Target, a DUF1643 domain-containing protein from Pseudomonadota: MSLFDQTGAVFSPCKKYRYLLWRDWDVTKLVLTFVMLNPSTADEVTNDPTVEHCQRRAVSGGFGRLQVVNIFALRSTDPQALYSSDDPAGPDNDATILEAVKACGVVICAWGTHGNLNGRGADVLKLLRGAGIQPHYLVLNKDGTPKHPLYVGYDVNPTPWEHP
Starting binder, an 85-residue minibinder: MPTYVISLEQFEAYLKRLEEARARFKEAEEKGEKVDKVEVNPFKAAKDKNGKPVLIMSPQEEEIDLEELTERIEELKKQLKELEQ

Predicted starting complex, target first:
Amino acid sequence: MSLFDQTGAVFSPCKKYRYLLWRDWDVTKLVLTFVMLNPSTADEVTNDPTVEHCQRRAVSGGFGRLQVVNIFALRSTDPQALYSSDDPAGPDNDATILEAVKACGVVICAWGTHGNLNGRGADVLKLLRGAGIQPHYLVLNKDGTPKHPLYVGYDVNPTPWEHP
Amino acid sequence: MPTYVISLEQFEAYLKRLEEARARFKEAEEKGEKVDKVEVNPFKAAKDKNGKPVLIMSPQEEEIDLEELTERIEELKKQLKELEQ
């Protein structure tokens, strides 16, 4: 293990929610945060395909740490679970999102069309901007939601997401 | 060259991260561990046309040692003070 490598995740005590996941491979470089839809299978040490893609993008972009937060912290491989949950965001999610983004240099939103559920994407965007954070996107879908990163090539740079 | 719009709080977080890196390198040397040069992308703080802080990343990585990292941190602290004015 390198002196500077760190991996981890923060789960709720019940394990229903994953609020934060991080990978740190170079403490001298800027931190990248992705704000995505909801967690899938990645944990403290194991990447899923989405986290793997995000980490590779962060490496090629010159970053040294990846942070992953989600607009819904509810763990599921099926987005339909978000629609049937009483609280898909999770009680500690807003605070965790704010803490992560204040500690990073760049925030990329990438939650996709399901982020319209409960107006949650709009609420998170408001939360970020209210804290003075400039959100970014890679590509916007036609409906104005930020596209999931798996469908975007590594050569696409983040664009500041300005107020309409 | 990528340009990122950041807050002063986020710039301060980057400085704190670099200071932690320097402290970890120094601790490793005190334990007798060999700390080689590391590759970093230089970042420079600036303002955009509207006066907002931005961070400009050089795509060319530099190999630096502990003394060079110290100099980099001091230069960024100076740039932060100028941005706060």
């Amino acid at each position: 293990m390198s002196l500077f490598d760190q991996t981890g995740a923060v789960f709720s005590p019940c394990k229903k929610y994953r609020y934060l996941l991080w990978r740190d491979w170079d403490v001298t470089k800027l931190v990248l945060t992705f704000v995505m839809l909801n967690p899938s299978t990645a944990d403290e040490v194991t990447n899923d395909p989405t986290v793997e893609h995000c980490q590779r993008r962060a490496v090629s972009g010159g970053f040294g740490r990846l942070q992953v937060v989600n607009i819904f912290a509810l763990r599921s491989t099926d987005p339909q679970a978000l629609y049937s949950s009483d609280d898909p965001a999770g009680p500690d999610n807003d605070a965790t999102i704010l803490e992560a983004v204040k500690a990073c240099g760049v925030v990329i939103c990438a939650w996709g069309t399901h982020g319209n559920l409960n107006g949650r994407g709009a609420d998170v965007l408001k939360l970020l901007r209210g804290a003075g954070i400039q959100p970014h996107y890679l590509v916007l879908n036609k409906d104005g939601t930020p596209k999931h990163p798996l469908y975007v090539g590594y050569d696409v740079n983040p664009t500041p997401w300005e107020h309409p | 060259m990528p340009t990122y719009v950041i807050s002063l709080e986020q710039f301060e977080a980057y400085l704190k991260r670099l200071e932690e890196a320097r402290a970890r390198f120094k601790e490793a040397e005190e334990k007798g561990e060999k700390v080689d040069k590391v590759e970093v992308n230089p970042f420079k703080a600036a303002k955009d046309k509207n006066g907002k802080p931005v961070l400009i990343m050089s795509p060319q990585e530099e190999e630096i040692d502990l003394e060079e990292l110290t100099e980099r941190i001091e230069e960024l602290k100076k740039q932060l003070k100028e941005l706060e004015q």

Every structure and every binding outcome described here is a computed estimate, and experiments would be needed to confirm any of them.

The modelled site on the target centres on the loop from Asp26 to Leu30. Around it lie the N-terminal residues Met1 to Phe4, the strand residues Asp24, Val31 and Arg65, the glycine-rich stretch from Gly61 to Gly64, and the segment from Val101 to Val106. The binder lays its first helix across this surface. Binder Arg17 pairs with target Asp24 and hydrogen-bonds to the backbone of Asp26, Val27 and Lys29. Binder Gln10 reaches the backbone of Cys104, while Tyr4, on the first strand, packs against Phe63, Val106 and Pro158.

It seems that R17V, F25L and M57L, when placed together in the starting design, are predicted to be strongly unfavorable to binding; the starting design stays the reference. Arg17, mid-helix, loses its salt bridge to target Asp24 and its backbone hydrogen bonds, and Val17 touches only Thr28 and Lys29. Leu25 gives up Phe25's contact with Thr28, whereas Leu57, on the fourth strand, gains Leu30. The pose also shifts. A likely reason is that valine has neither the charge nor the polar groups of arginine, though the three substitutions are not separated.

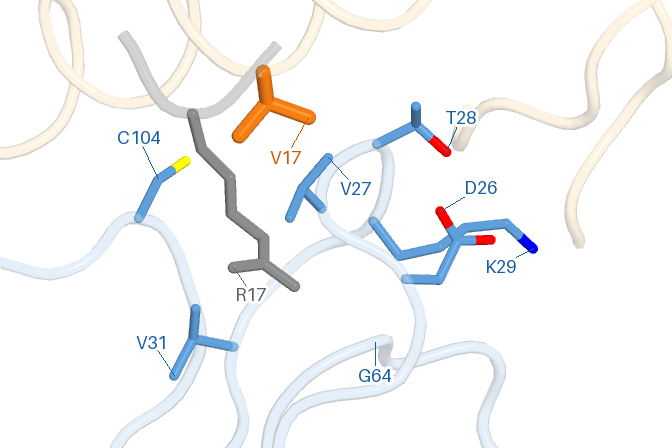
Close-up of R17V near target Asp26 to Lys29, Val31, Gly64 and Cys104, with the old side chain gray, the new one orange and the target's residues blue. Throughout, dashed lines are the polar contacts of just the one model drawn; only those that persist from model to model count as bonds in the text.

If I had to sum up L18Y with E39S in a word, it'd be worse, and by a large predicted margin; the best design so far is unchanged. Leu18, on the first helix, packs on target Thr28, and Glu39, on the second strand, only grazes Thr28 and Lys29. With both changed, the model finds no reliable placement for the binder. Tyrosine is much bulkier than leucine, which may be hard to fit here, but serine's share is unknown.

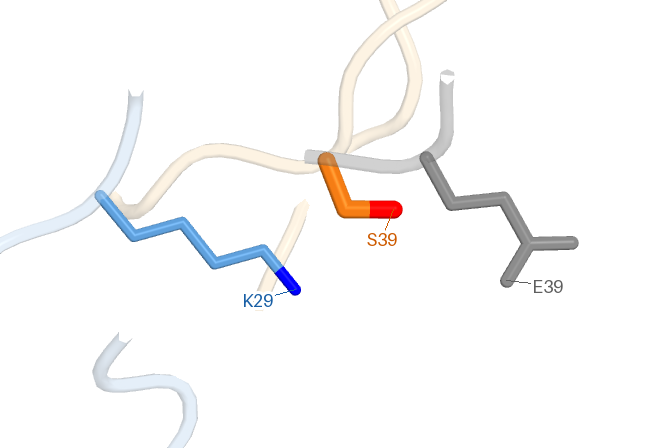
Close-up of E39S beside target Lys29.

Entry note: the A21M, F25V variant is predicted to bind the target far less tightly than the best design so far, which is kept. Both residues sit on the first helix, Ala21 against target Val27 and Phe25 against Thr28. The variant has no dependable modelled pose, so its new contacts cannot be read. Methionine may be too large where alanine lies close to the target, but the pair does not show which substitution matters.

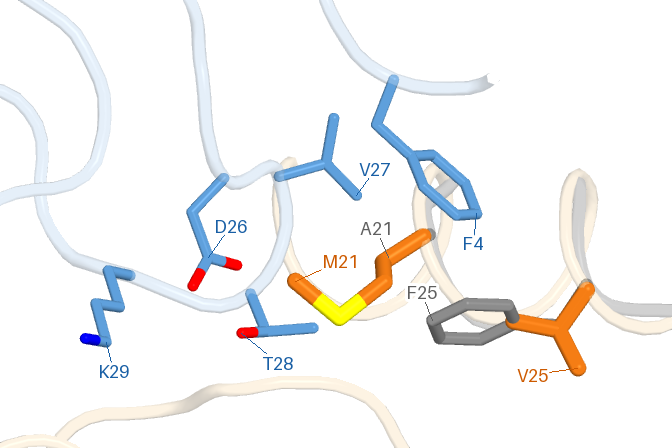
Close-up of A21M and F25V near target Phe4 and Asp26 to Lys29, with the variant laid onto the earlier design's pose.

It seems that L18R, R24K and E39I, when placed in the best design so far, are predicted to be strongly unfavorable to binding, and they are not carried forward. Leu18 leaves Thr28, Arg24 (further along the helix) leaves Phe4, and none of the three new side chains holds a steady target contact. The pose shifts, and Gln10 exchanges the backbone of Cys104 for that of Gly105. Putting a charged arginine where leucine packs probably costs nonpolar contact, though the trio is not resolved further.

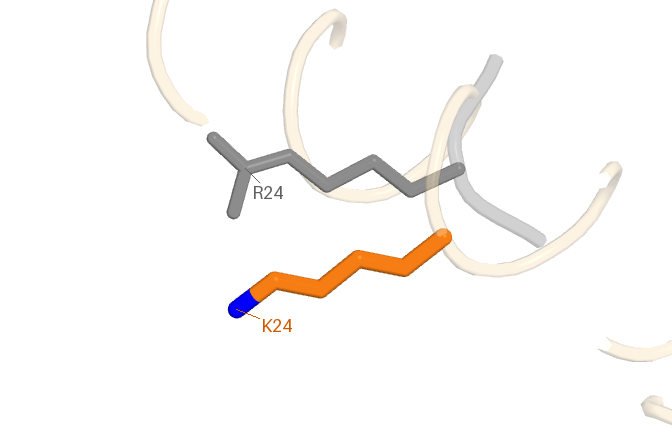
Close-up of R24K, with the old binder laid onto the new pose and no target residue near enough to be drawn.

If I had to sum up P2Q with E39P in a word, it'd be better, as a prediction, and this variant becomes the best design so far. Pro2, in the N-terminal loop, has no steady contact beforehand; Gln2 packs on target Asn157. Pro39 packs on Asp26 and Lys29, where Glu39 merely grazed the loop, and its backbone hydrogen-bonds to Thr28. Nearby Asn41 now reaches Lys29 and the backbone of Leu30 and Gly62. Removing a negative charge close to Asp26 may help, but the gain belongs to the pair.

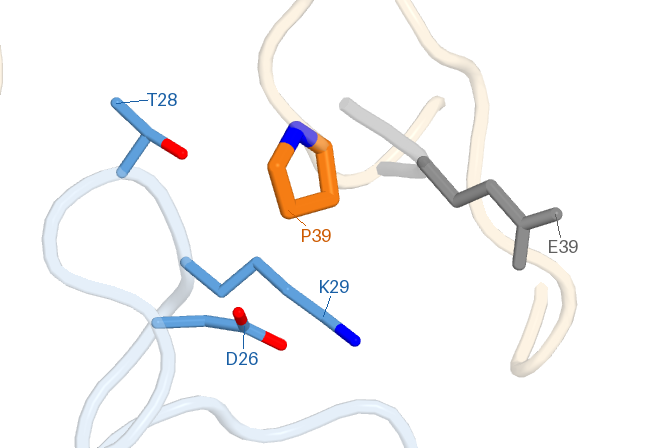
Close-up of E39P against target Asp26, Thr28 and Lys29.

Entry note: the N41H, M57F variant is predicted to bind the target far less tightly than the best design so far, which stands. Asn41, in a loop after the second strand, hydrogen-bonds to the backbone of Leu30 and Gly62; His41 loses both bonds and only skims Lys29 and Leu30. Phe57 keeps Met57's contact with Leu30 but not the one with Phe63. The larger histidine ring may not fit asparagine's polar niche, although the two changes remain entangled.

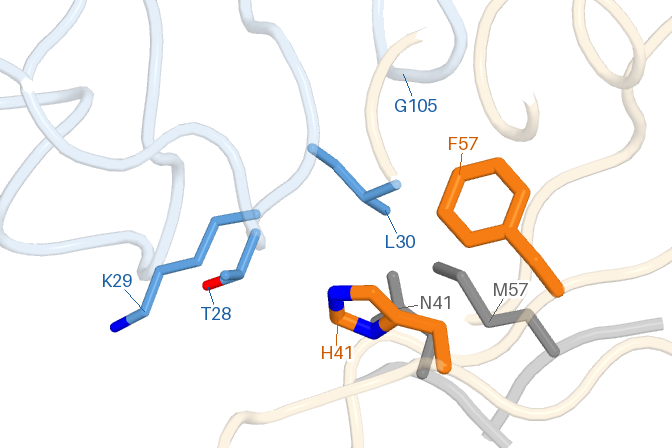
Close-up of N41H and M57F near target Thr28, Lys29, Leu30 and Gly105, with the old binder laid onto the new pose.

It seems that S7T, Y14H and F25L, when placed in the best design so far, are predicted to be favorable to binding, and the variant becomes the new best. Thr7, in a loop, still only brushes Gly132. On the first helix, His14 keeps Tyr14's packing on Lys29 and Leu30 but drops Cys104 and a hydrogen bond to the backbone of Thr28. Leu25 trades Phe4, Val27 and Thr28 for Leu3. On balance contacts are lost, so they do not explain the improvement, nor does the trio show its source.

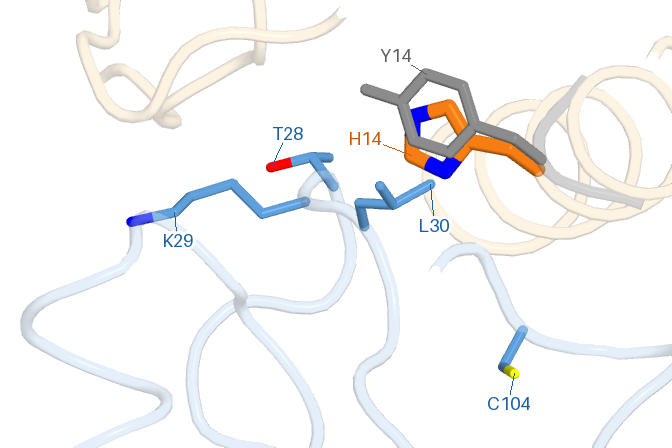
Close-up of Y14H near target Thr28, Lys29, Leu30 and Cys104.

If I had to sum up N41H, P59T and E61A in a word, it'd be worse, as a prediction; the best design so far remains. His41 packs on Leu30 but loses Asn41's backbone hydrogen bonds. Pro59 and Glu61 share a loop: Thr59 leaves Gly61, and Ala61 gives up a salt bridge with Lys29, along with an unfavorable closeness to Asp26. The pose shifts, and Gln2 leaves Asn157. Lost polar contacts are a plausible cause, shared among three substitutions.

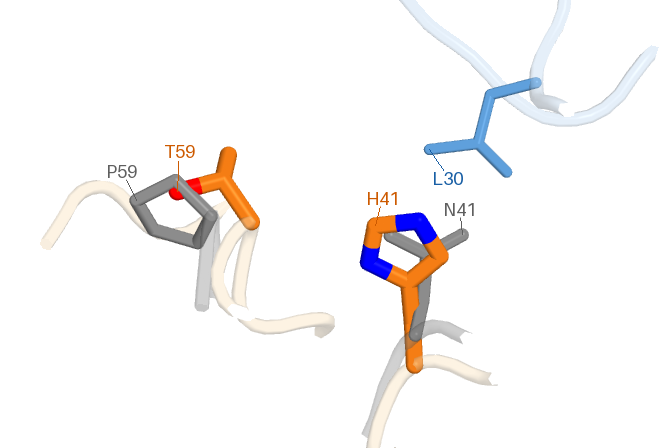
Close-up of N41H and P59T near target Leu30, with the old binder laid onto the new pose.

Entry note: the D36S, P39E, K49I variant is predicted to bind the target far less tightly than the best design so far, which is retained. Asp36, in a loop, barely meets Met1 to begin with. Glu39 keeps backbone hydrogen bonding to the loop, at Thr28 and Lys29, but loses Pro39's packing on Asp26 and Lys29. Ile49, also in a loop, cannot replace Lys49's salt bridge with Glu162, since it has no charge. Either of these last two losses could contribute.

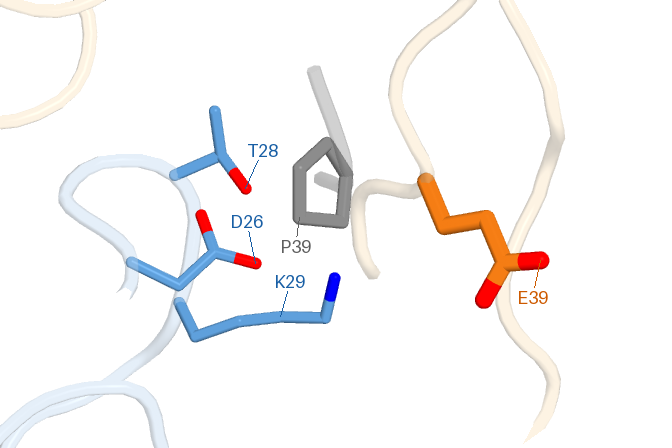
Close-up of P39E against target Asp26, Thr28 and Lys29.

It seems that N41H and P59T, when placed in the best design so far, are predicted to be unfavorable to binding, so neither is kept. Glu61 is intact this time, yet the result is still worse. His41 again packs on Leu30 without the backbone hydrogen bonds to Leu30 and Gly62, and Thr59 again leaves Gly61. His14 also loses Lys29. The loss of asparagine's hydrogen bonds is a reasonable suspect, but P59T always accompanies it here.

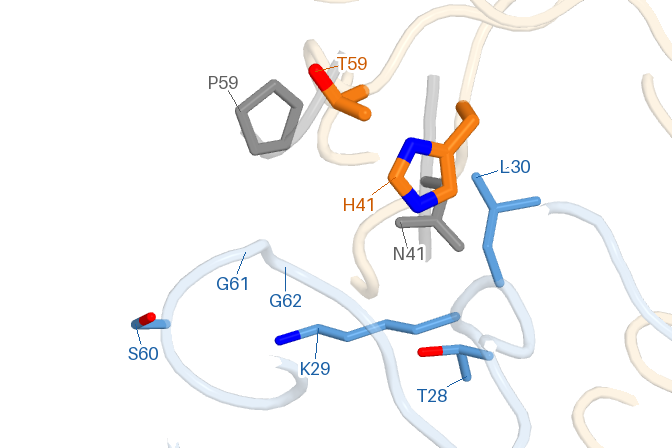
Close-up of N41H and P59T near target Thr28 to Leu30 and Ser60 to Gly62.

If I had to sum up N41H with M57F in a word, it'd be worse, by a large predicted margin, now that the pair is tried in the newer background; the best design so far holds. His41 packs on Lys29 and Gly62 but makes no backbone hydrogen bonds. Phe57 again retains Leu30 and loses Phe63, and Val38 leaves Thr28. Phenylalanine is more rigid than methionine and may adapt less well, but no variant tests it alone.

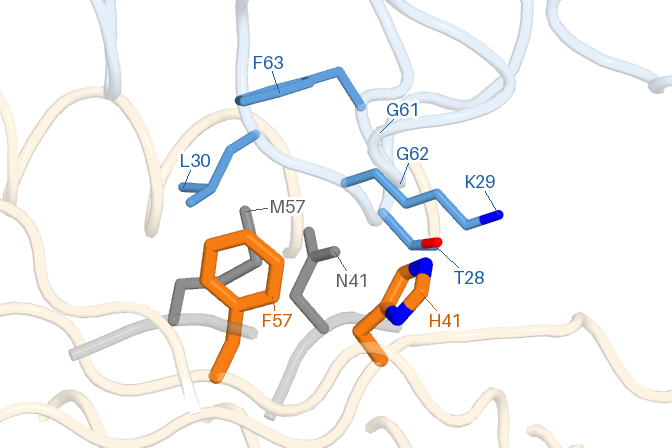
Close-up of N41H and M57F near target Thr28 to Leu30 and Gly61 to Phe63.

Entry note: the R24L, N41Y variant is predicted to bind the target far less tightly than the best design so far, which is unchanged. Leu24 keeps Arg24's packing on Phe4. Tyr41 packs on Gly62 but loses Lys29 and both backbone hydrogen bonds, while Gln2 leaves Asn157 and Pro39 leaves Asp26. Tyrosine's bulk may disturb this tight loop, though a contribution from R24L is not excluded.

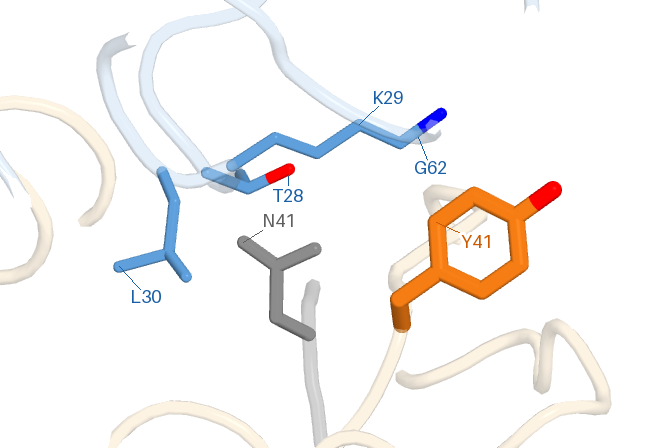
Close-up of N41Y near target Thr28, Lys29, Leu30 and Gly62.

It seems that I6Y, R17T and R24Y, when placed in the best design so far, are predicted to be strongly unfavorable to binding, and they are dropped. Ile6, on the first strand, packs on Leu30 and Gly105; Arg17 holds Asp24 and the neighbouring backbone; Arg24 covers Phe4. The model gives no trustworthy pose for the variant. Threonine cannot replace arginine's charge opposite Asp24, which may be part of the reason.

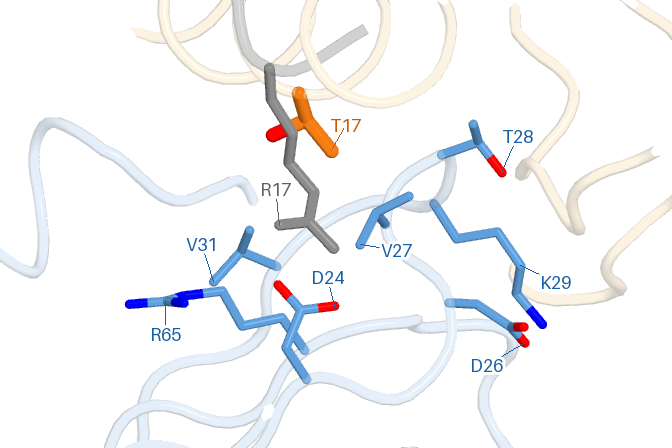
Close-up of R17T near target Asp24, Asp26 to Lys29, Val31 and Arg65, with the variant laid onto the earlier design's pose.

If I had to sum up E20I, N41H and P59T in a word, it'd be neutral, as a prediction, and the best design so far is not replaced. His41 only skims Lys29, Leu30 and Gly62, and Thr59 misses Gly61. Glu20, on the first helix, has no steady contact, but Ile20 packs on Leu3, Phe4 and Val27. Since N41H with P59T alone is predicted to be worse, E20I appears to offset their cost, probably through added nonpolar contact.

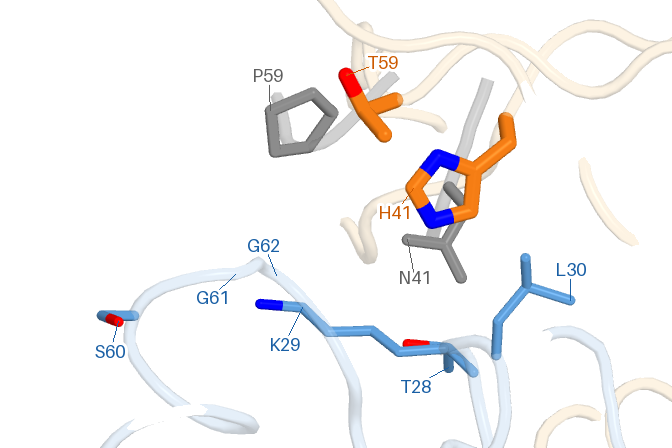
Close-up of N41H and P59T near target Thr28 to Leu30 and Ser60 to Gly62.

Entry note: the L18V, R24E, P39S variant is predicted to bind the target far less tightly than the best design so far, which is kept. Val18 still packs on Thr28. Glu24 swaps Phe4 for Ser2 and Leu3, with a hydrogen bond to the backbone of Leu3. Ser39 keeps the backbone hydrogen bond to Thr28 but not the packing on Asp26 and Lys29, and Asn41 loses Lys29 and the backbone of Leu30. Small, polar serine offers less nonpolar surface than proline, a possible factor among three.

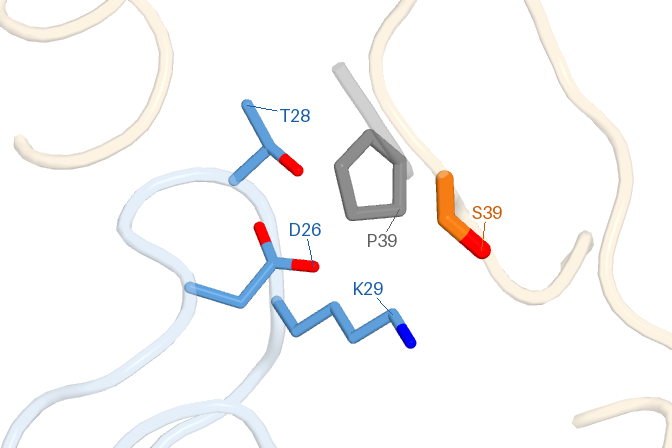
Close-up of P39S against target Asp26, Thr28 and Lys29.

It seems that Q2H and Y4F, when placed in the best design so far, are predicted to be strongly unfavorable to binding, so the reference stays. His2 loses Asn157. Phe4 of the binder keeps Phe63 and Val106 and gains Leu30, but leaves Pro158. The pose shifts, and Val38 leaves Thr28. Phenylalanine differs from tyrosine only by a missing hydroxyl, and these modest contact changes do not fully account for so large a drop.

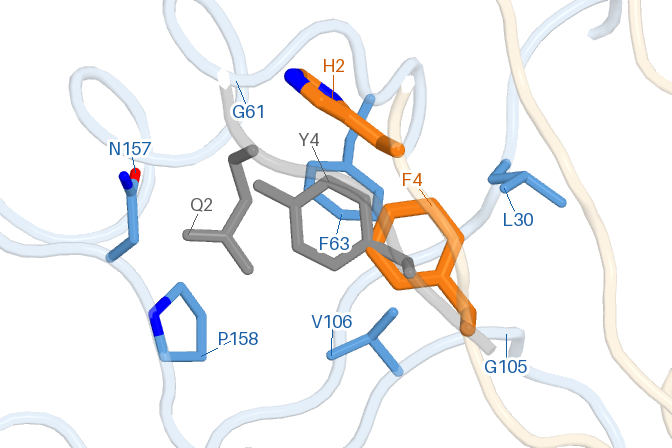
Close-up of Y4F and Q2H near target Leu30, Gly61, Phe63, Gly105, Val106, Asn157 and Pro158.

If I had to sum up Y4N, R17Y and K34Y in a word, it'd be worse, by a large predicted margin; the best design so far is untouched. Tyr4 packs on Phe63, Val106 and Pro158, Arg17 anchors to Asp24, and Lys34, in a loop, hardly meets Met1. No reliable pose emerges once all three change. Asparagine lacks tyrosine's aromatic surface and tyrosine lacks arginine's positive charge, so either change could plausibly do harm.

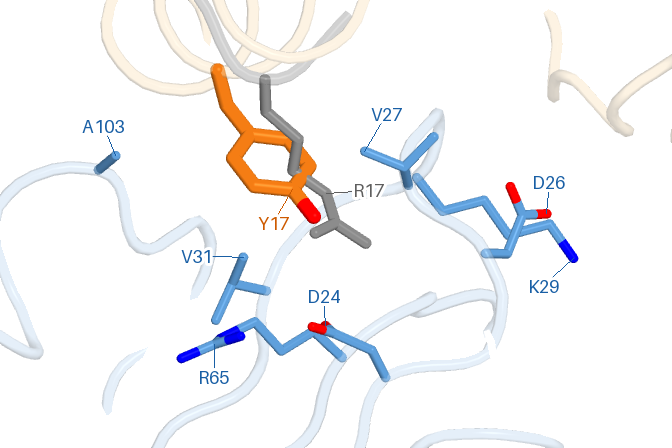
Close-up of R17Y near target Asp24, Asp26, Val27, Lys29, Val31, Arg65 and Ala103.

Entry note: the Q10E, V38I variant is predicted to bind the target far less tightly than the best design so far, which again stands. Gln10, on the first helix, hydrogen-bonds to the backbone of Cys104 and packs on Cys104 and Gly105; Val38, on the second strand, packs on Thr28. The model cannot place the variant with confidence. Glutamate puts a negative charge where a neutral amide sits, which may be unwelcome, but V38I is not ruled out.

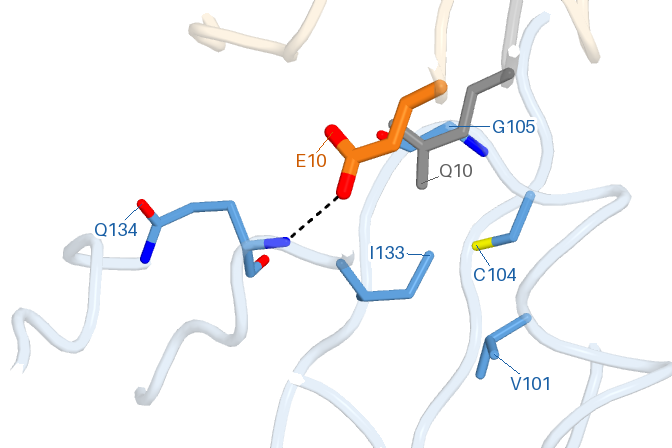
Close-up of Q10E near target Val101, Cys104, Gly105, Ile133 and Gln134.

The overall best is therefore the design carrying P2Q, E39P, S7T, Y14H and F25L, predicted to bind far better than the starting design, with a confidently modelled interface: MQTYVITLEQFEAHLKRLEEARARLKEAEEKGEKVDKVPVNPFKAAKDKNGKPVLIMSPQEEEIDLEELTERIEELKKQLKELEQ

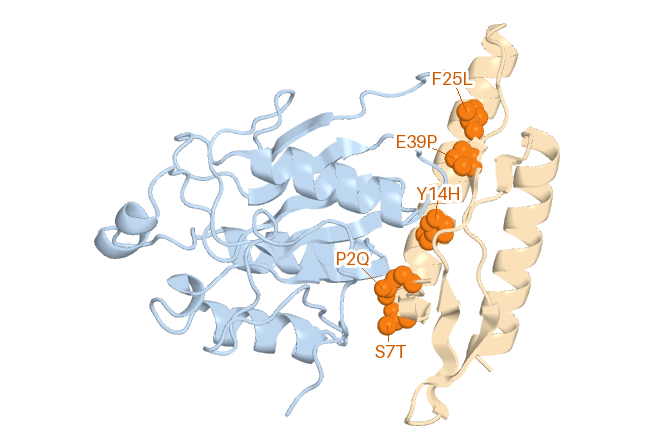
The whole final complex, with the target pale blue, the binder pale orange and the side chains that differ from the start shown as orange spheres.

Taken together, the predictions favor a binder that keeps a positively charged, hydrogen-bonding arginine at position 17, facing target Asp24 and the Asp26 to Lys29 backbone; valine, threonine and tyrosine there all appear in strongly losing variants. They favor a neutral glutamine at 10 for the Cys104 backbone, an aromatic tyrosine at 4 against Phe63, Val106 and Pro158, and leucine at 18 and small alanine at 21 along the loop. Each of these rests on substitutions made in company, so none is proven singly.

At position 39, proline belongs to a winning pair, while serine, isoleucine and a return to glutamate all sit in losing variants. Asparagine suits 41, where its side chain reaches the backbone of Leu30 and Gly62; histidine and tyrosine lose those bonds, and no variant with either is predicted to improve. Histidine at 14 and leucine at 25 come with a gain, though leucine at 25 also appears in a losing trio. Arginine at 24, methionine at 57 and lysine at 49 are best left alone on present evidence. Isoleucine at 20 looks promising against Leu3, Phe4 and Val27, but is untested without N41H and P59T. What the predictions advise against is bulk or charge where the helix packs closely, and the loss of polar groups that meet the target's backbone.